Target, bacterial archease: MKNFEVLEHTADIGGRVYGRDVIELFLNAAELLYYLAGVKYAGEGKTAKIELTSLTMEELLVKFLNELIYYMEMEKMGGKITRLSIGKKKEGLNLLCEMTGKSISVEREIKAATYHNLRIAEEEKGTFVSEIIFDI

Starting binder, a nanobody numbered sequentially: EVQLLESGGGLVQPGGSLRLSCAASGRTGGILNMAWFRQAPGKERELVSEINIGGVTEYADSVKGRFTISRDNSKNTLYLQMNSLKPEDTAVYYCNANVYEGGKVPDYWGQGTLVTVSS

Predicted complex (target, then binder):
Amino acid sequence: MKNFEVLEHTADIGGRVYGRDVIELFLNAAELLYYLAGVKYAGEGKTAKIELTSLTMEELLVKFLNELIYYMEMEKMGGKITRLSIGKKKEGLNLLCEMTGKSISVEREIKAATYHNLRIAEEEKGTFVSEIIFDI
Amino acid sequence: EVQLLESGGGLVQPGGSLRLSCAASGRTGGILNMAWFRQAPGKERELVSEINIGGVTEYADSVKGRFTISRDNSKNTLYLQMNSLKPEDTAVYYCNANVYEGGKVPDYWGQGTLVTVSS
């Protein structure tokens, strides 16, 4: 199973992401984002911690990617996700993410992950799939 | 559609130990939280411990320091190591999972395994 594939025929930039569980789906979505942005790693970085909540898994995915985009564009930081947890809370879903960031540059500015036709589908016995479109 | 099957219950003396297991099968990729609940005769079912897919845990005050929850996501199996058991721990222990399915997060329950702590 591939982690993601770029959707070459779209007018926008995006891809199809796969995962055997929701954590793998989110990690592969982050890899797609970094790939599309053309991230180059330069120097030392620092850790970042992200905490998000949402009512739906689709909303959580978009919020997660938009936090990564924020760090890429505003902090010039990106890197390896060292911890990712997702769970149910009384009022929806919770995500905790830790990453070891590095100084980065990008070949392409990505403004946002979009909700455009976003759906996380479950195909073939536990394979999650999502098509993600980014604004540039 | 997740099925949960508990094992490892039994009769043990106070101070003893048991390890409970819960095997999850079916469409397990959406499992988020897994938990152990217990119900003693004449009492309401109570949360014992919970662990999310990323390994963040919670424990009831009555079991902290004595029980350890863990999960092996590659085997879709939940564990509860119970040490320093007391008569008050006597209960039917149930496995529970919160599973992401089609935009909702329904609960699934096992049938339970009996733990008796008696001198």
């Amino acid at each position: 199973m591939k982690n993601f594939e770029v959707l070459e025929h779209t007018a926008d930039i995006g891809g199809r992401v796969y995962g055997r569980d929701v954590i793998e789906l989110f990690l592969n979505a982050a890899e797609l984002l970094y790939y599309l942005a053309g991230v180059k790693y330069a120097g030392e970085g620092k850790t970042a911690k992200i905490e998000l909540t949402s009512l739906t898994m689709e909303e959580l995915l978009v919020k997660f990617l938009n936090e990564l985009i924020y760090y890429m564009e505003m902090e010039k930081m990106g890197g390896k996700i060292t911890r990712l947890s997702i769970g149910k809370k009384k009022e929806g879903l919770n995500l905790l993410c830790e990453m070891t960031g590095k100084s980065i540059s990008v070949e392409r500015e990505i403004k946002a992950a979009t909700y455009h036709n976003l759906r996380i589908a479950e195909e073939e016995k536990g394979t999650f799939v999502s098509e993600i479109i980014f604004d540039i | 559609e997740v099925q949960l099957l508990e094992s490892g219950g039994g009769l043990v003396q106070p101070g003893g130990s048991l390890r409970l297991s819960c095997a999850a099968s079916g469409r397990t990729g959406g499992i988020l939280n897994m938990a152990w609940f217990r119900q003693a005769p004449g009492k309401e079912r109570e949360l014992v411990s919970e662990i999310n897919i990323g390994g963040v845990t919670e424990y009831a005050d009555s079991v902290k320091g004595r029980f350890t929850i863990s999960r092996d996501n590659s085997k879709n199996t939940l564990y509860l190591q119970m040490n320093s058991l007391k008569p008050e721990d006597t209960a039917v222990y149930y496995c529970n999972a919160n599973v992401y399915e089609g935009g909702k997060v329904p609960d699934y329950w096992g049938q339970g395994t009996l733990v008796t702590v008696s001198s």

Plausible as they are, the structures and binding effects below are computed, not measured.

## Mutant 1

Q: Is the binder with p.Leu32Ala and p.Ile53Ser predicted to bind more tightly than the starting design?

A: No, far more weakly, with no reliable placement. Originally, Leu32 (CDR1) rests against target Val22 and Met57, and Ile53 (CDR2) against target Asp21, Ile23 and Ile86. Smaller side chains probably leave these largely hydrophobic patches uncovered.

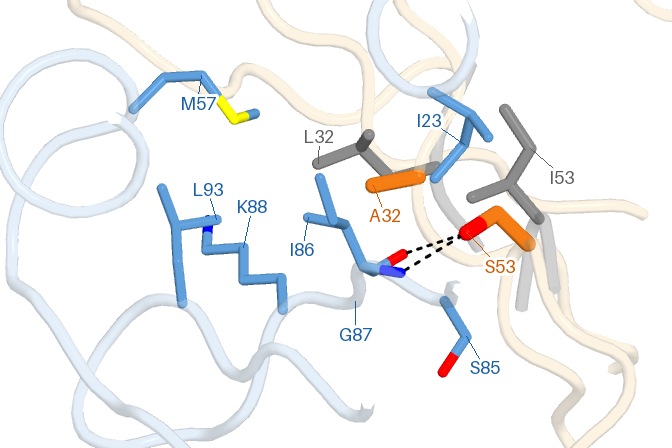
Replacements p.Leu32Ala and p.Ile53Ser near target Ile23, Met57 and Ile86, with old side chains gray, new ones orange and target residues blue. Each close-up shows one of several predicted models, with close polar atoms joined by dashes; some don't hold up in repeat predictions, and the text doesn't count them.

## Mutant 2

Q: Is predicted binding preserved, improved or reduced following p.Asn33Gln and p.Gly54His?

A: Greatly reduced. Asn33 (CDR1) hydrogen-bonds to the backbone of target Lys88, but the longer glutamine loses that bond. His54 (CDR2) reaches target Ile23, while the binder's Leu32 and Ile53 lose hydrophobic contacts, suggesting a shifted fit.

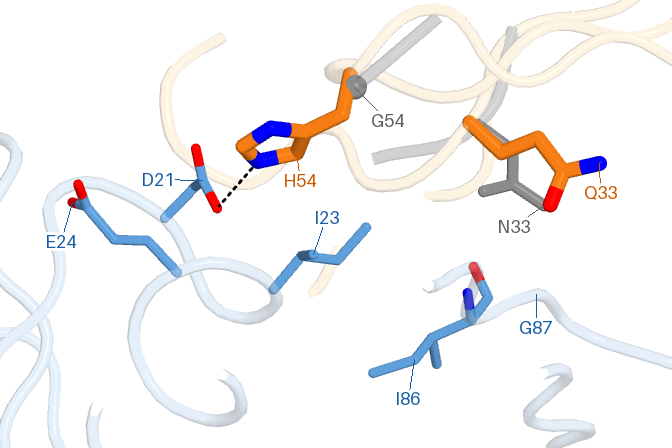
Replacements p.Asn33Gln and p.Gly54His near target Ile23 and Gly87, with the old binder overlaid on the new pose.

## Mutant 3

Q: What happens to modelled binding with p.Asn52Ser and p.Gly54Tyr in CDR2?

A: It likely drops sharply. Ser52 gives up asparagine's contact with target Ile86. Tyr54 meets target Ile23, Arg83 and Leu84, but the binder's Asn33 loses its hydrogen bond. Bulk in place of glycine may displace the binder.

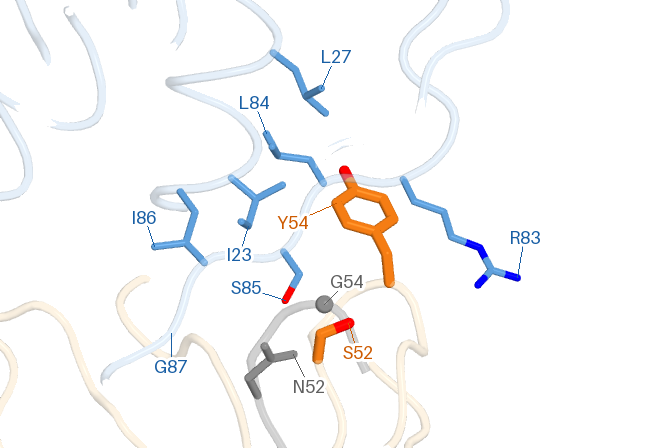
Replacements p.Asn52Ser and p.Gly54Tyr near target Ile23, Arg83, Leu84 and Ile86.

## Mutant 4

Q: If you tried p.Gly54Asn, p.Asn98Lys and p.Tyr100Lys, what would you anticipate?

A: A steep predicted decline, with no dependable pose. In CDR3, Asn98 lies against target Lys88, and Tyr100 against target Met57 and Phe128. Lysines could bring charge repulsion to the first site and bury a charge at the second.

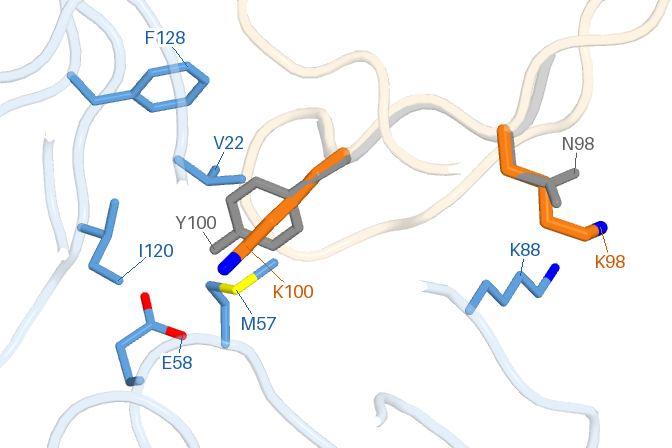
Replacements p.Asn98Lys and p.Tyr100Lys, overlaid on the earlier pose near target Met57, Lys88 and Phe128.

## Mutant 5

Q: Do p.Asn98Glu and p.Tyr100Trp tighten predicted binding?

A: No, it is essentially unchanged. Glu98 keeps the contact with target Lys88, and Trp100 extends the ring's reach to target Val22 and Ile120. The extra contact brings no net gain, so the starting design stays.

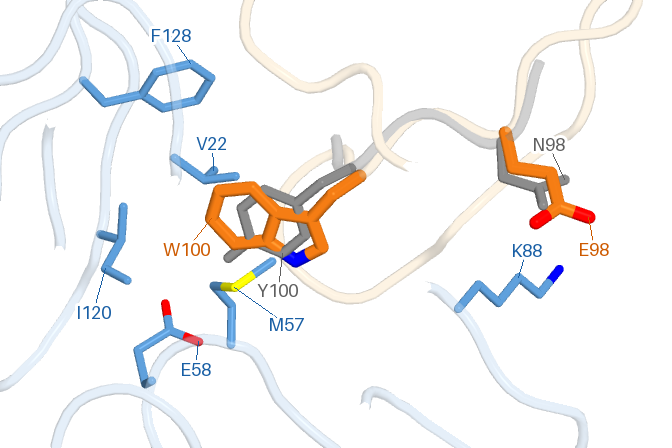
Replacements p.Asn98Glu and p.Tyr100Trp near target Val22, Lys88, Ile120 and Phe128.

## Mutant 6

Q: Do p.Gly29Asp and p.Ile53Leu preserve, improve or reduce computed binding?

A: They improve it. Where glycine only skimmed the surface, Asp29 (CDR1) hydrogen-bonds to the backbone of target Gly126, in a loop. Leu53 retains target Asp21 and Ile23 and trades packing against target Ile86 for a backbone-to-backbone hydrogen bond. Either replacement may help, and both are carried forward in the best design so far.

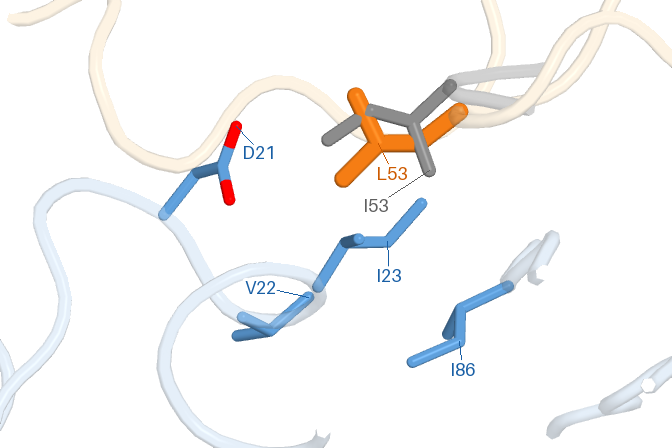
Replacement p.Ile53Leu near target Asp21, Ile23 and Ile86.

## Mutant 7

Q: How does predicted binding respond to p.Asn98Tyr and p.Tyr100Lys?

A: It likely falls a long way, and the pose becomes uncertain. Tyr98 adds bulk beside target Lys88. Lys100 removes the ring from target Val22, Met57 and Phe128, a nonpolar patch that probably accommodates charge poorly.

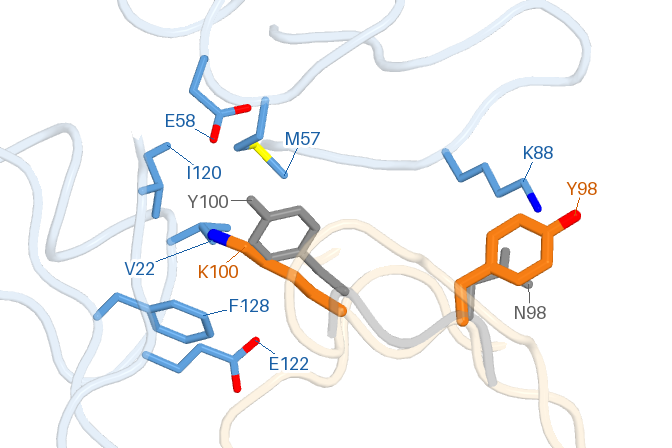
Replacements p.Asn98Tyr and p.Tyr100Lys, overlaid on the earlier pose near target Met57, Lys88 and Phe128.

## Mutant 8

Q: What would you expect from p.Gly30Leu and p.Glu101Met?

A: A large predicted decline. Leu30 (CDR1) presses against target Phe128, while Met101 (CDR3) loses glutamate's faint contact with target Glu122. The binder's Asp29, Leu32 and Leu53 each lose packing, so filling the space beside glycine may disturb its neighbors.

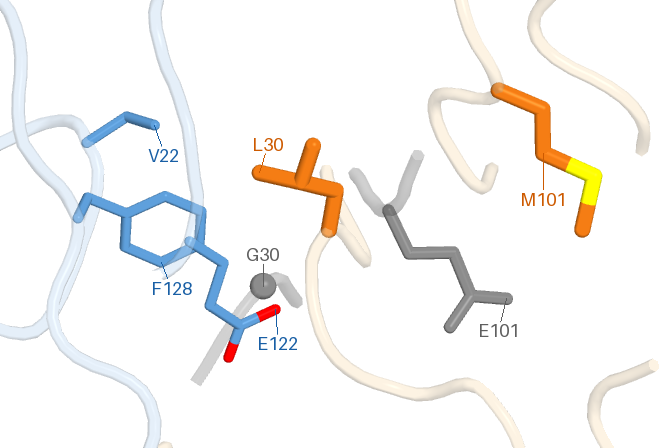
Replacements p.Gly30Leu and p.Glu101Met near target Glu122 and Phe128.

## Mutant 9

Q: With p.Gly26Leu, p.Asn52Ile and p.Tyr100Phe, is the binder predicted to outdo the best design so far?

A: Yes, it binds more tightly in the model. Leu26 (CDR1) only grazes target Lys125. Ile52 drops a hydrogen bond to target Ser85 but offers target Ile86 a nonpolar partner. Phe100 keeps target Met57 and Phe128 and exchanges Val22 for Ile120. Target Glu122 loses its salt bridge to binder Arg27 but gains hydrogen bonds from binder Thr28 and Asp29. Better hydrophobic matching may explain the gain; all three replacements are kept.

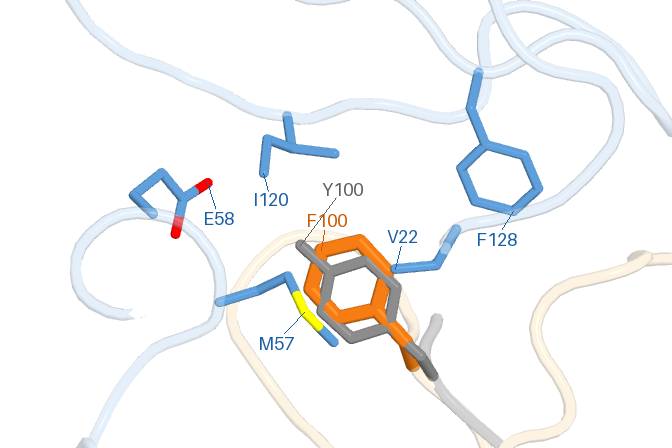
Replacement p.Tyr100Phe near target Met57, Ile120 and Phe128.

## Mutant 10

Q: Is modelled binding preserved, improved or reduced after p.Gly30Tyr, p.Phe100Asp and p.Gly102Pro?

A: Much reduced. Tyr30 hydrogen-bonds to target Glu122, but the binder's Thr28 and Asp29 lose their bonds to it. Asp100 largely abandons the hydrophobic patch, a likely cost, and Pro102 (CDR3) makes no lasting contact.

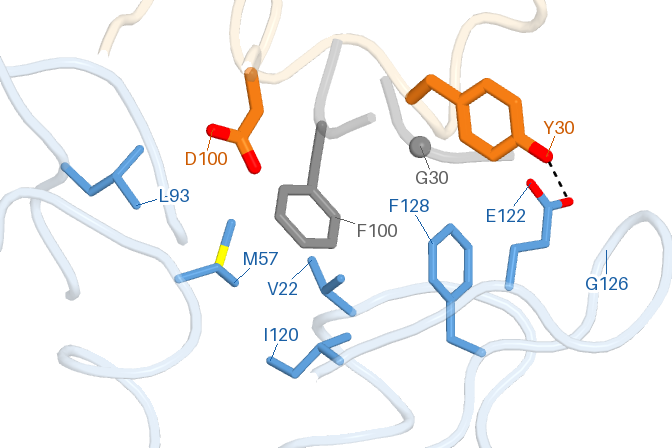
Replacements p.Gly30Tyr and p.Phe100Asp near target Met57, Glu122 and Phe128.

## Mutant 11

Q: What becomes of predicted binding with p.Asn33Ser and p.Phe100Pro?

A: It likely plunges, leaving no trustworthy pose. Serine may be too short to bond to target Lys88, and proline probably cannot cover target Met57, Ile120 and Phe128 as the ring does.

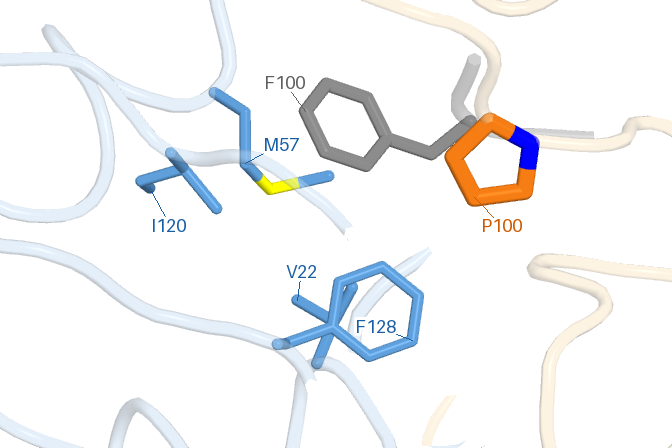
Replacement p.Phe100Pro, overlaid on the earlier pose near target Met57, Ile120 and Phe128.

## Mutant 12

Q: Suppose you tried p.Gly30Thr, p.Leu32Phe and p.Val56Tyr: what would follow?

A: A severe predicted decline, without a settled pose. Leu32 fits against target Met57, while Gly30 and Val56 (CDR2) only brush the target. Enlarging all three may crowd the interface.

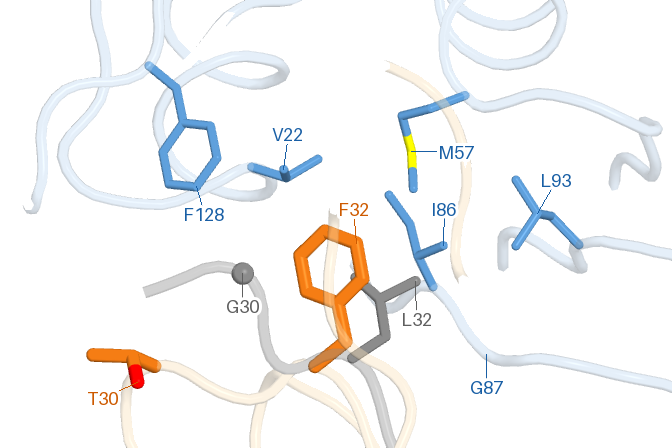
Replacements p.Gly30Thr and p.Leu32Phe near target Met57 and Phe128.

## Mutant 13

Q: Do p.Glu58Asn and p.Phe100Tyr give tighter computed binding?

A: No, it is weaker. Binder position 58 (CDR2) stays clear of the target either way. Tyr100 hydrogen-bonds to the backbone of target Ile120 but stops packing against that residue, hinting that nonpolar contact is worth more here.

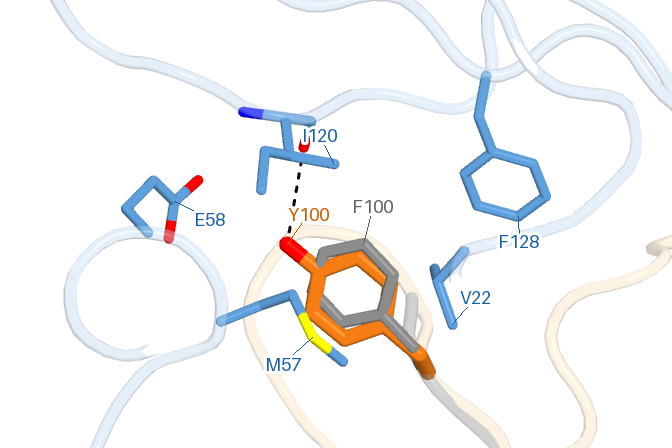
Replacement p.Phe100Tyr near target Met57, Ile120 and Phe128.

## Mutant 14

Q: Following p.Leu53Tyr and p.Phe100Trp, is predicted binding preserved, improved or reduced?

A: Heavily reduced. Tyr53 hydrogen-bonds to target Asp21 but loses the backbone bond to target Ile86. Trp100 adds target Val22, while binder Asp29 loses its salt bridge to target Lys125. Tryptophan was tolerated in mutant 5, making Tyr53 the likelier cause.

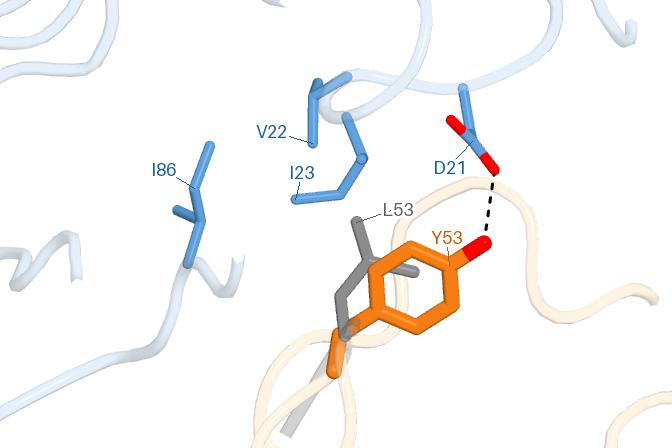
Replacement p.Leu53Tyr near target Asp21, Ile23 and Ile86.

## Mutant 15

Q: Where does modelled binding go with p.Arg27Lys and p.Leu32Thr?

A: Likely far down. Lys27 (CDR1), like arginine, hardly reaches target Lys125. The shorter, polar Thr32 only skims target Met57, so losing leucine's packing is the more probable explanation.

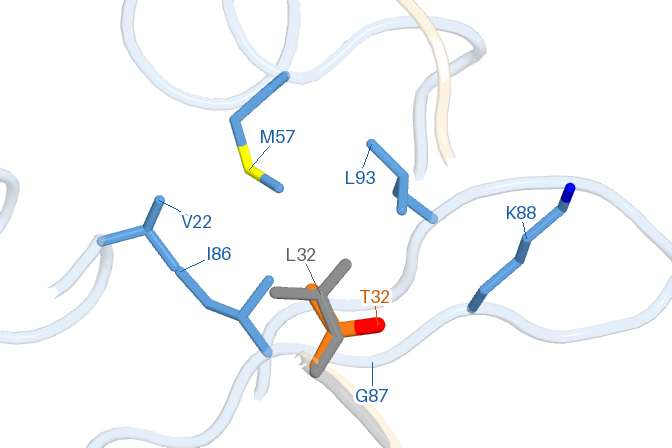
Replacement p.Leu32Thr near target Met57, Ile86 and Lys88.

## Mutant 16

Q: What would you anticipate from p.Arg27Glu, p.Asp29Thr and p.Leu53His?

A: A major predicted decline. Glu27 contacts target Lys125, but Thr29 loses aspartate's salt bridge to it and the bond to target Gly126. His53 keeps leucine's contacts and adds a hydrogen bond to target Asp21. The new contacts apparently cannot compensate.

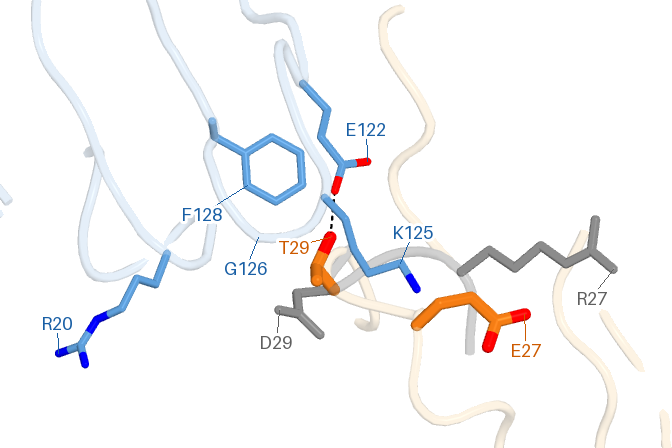
Replacements p.Arg27Glu and p.Asp29Thr near target Glu122, Lys125 and Gly126.

## Mutant 17

Q: Is binding predicted to be tighter with p.Arg27Phe, p.Asp29Tyr and p.Leu53Gln?

A: No, much weaker. Phe27 finds no stable partner, and Gln53 adds a hydrogen bond to target Asp21. Tyr29 leans on target Arg20 and Gly126 but forfeits aspartate's polar bonds, which probably anchor CDR1.

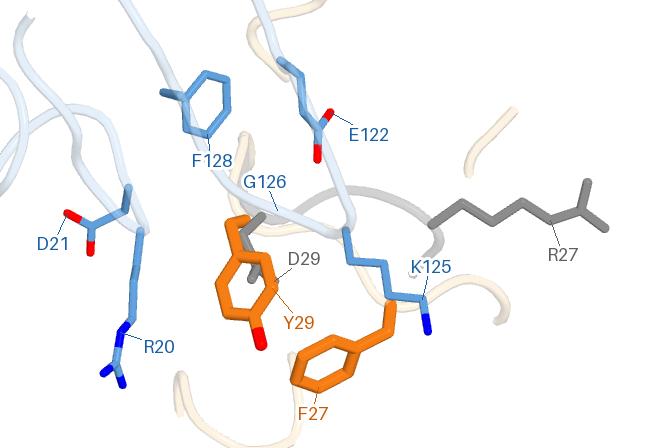
Replacements p.Arg27Phe and p.Asp29Tyr near target Arg20, Lys125 and Gly126.

## Mutant 18

Q: Is computed binding preserved, improved or reduced by p.Leu32Pro, p.Glu50Asp and p.Val105Leu?

A: Drastically reduced, with no credible pose. Proline removes the leucine against target Met57 and may distort CDR1. Glu50 (CDR2) lies near target Lys88, and Val105 (CDR3) holds it through packing and a backbone hydrogen bond, so resizing them could also hurt.

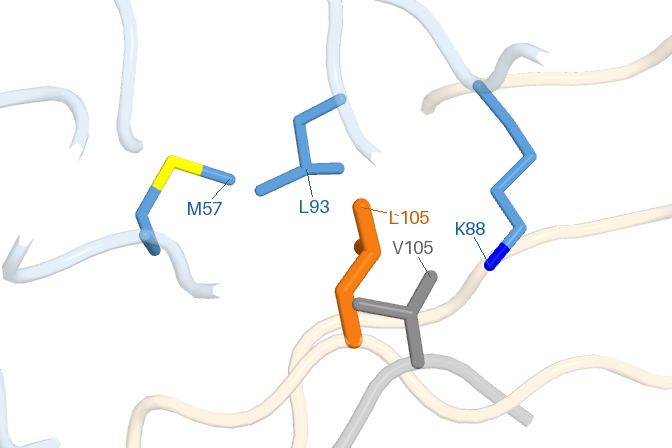
Replacement p.Val105Leu near target Met57, Lys88 and Leu93.

## What the predictions favor

Mutant 9 is the best overall, with a confidently modelled interface and far better predicted binding than the start. It carries p.Gly26Leu, p.Gly29Asp, p.Asn52Ile, p.Ile53Leu and p.Tyr100Phe.

Final binder: EVQLLESGGGLVQPGGSLRLSCAASLRTDGILNMAWFRQAPGKERELVSEIILGGVTEYADSVKGRFTISRDNSKNTLYLQMNSLKPEDTAVYYCNANVFEGGKVPDYWGQGTLVTVSS

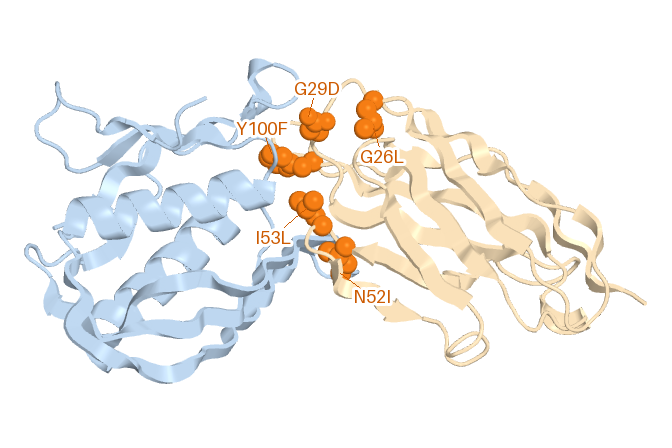
The whole final complex, with the target pale blue, the binder pale orange and side chains changed from the start as orange spheres.

Because replacements always come in groups, preferences at single positions are inferences. The predictions favor a binder with nonpolar side chains of matching size: Phe100 against target Met57, Ile120 and Phe128, Leu32 against target Met57, Ile52 against target Ile86, and Leu53 against target Ile23, with its backbone bonded to target Ile86.

They also favor polar anchors. The binder's Thr28 and Asp29 engage target Glu122, and Asp29 also bonds to target Lys125 and Gly126. The binder's Asn33 and Val105 hydrogen-bond to target Lys88, with Asn98 alongside.

In the binder, the predictions argue against charge or proline at 100, resizing Leu32 or Asn33, removing Asp29, polar side chains at 53, and enlarging Gly30 or Gly54. New contacts rarely appear to pay when they cost established ones.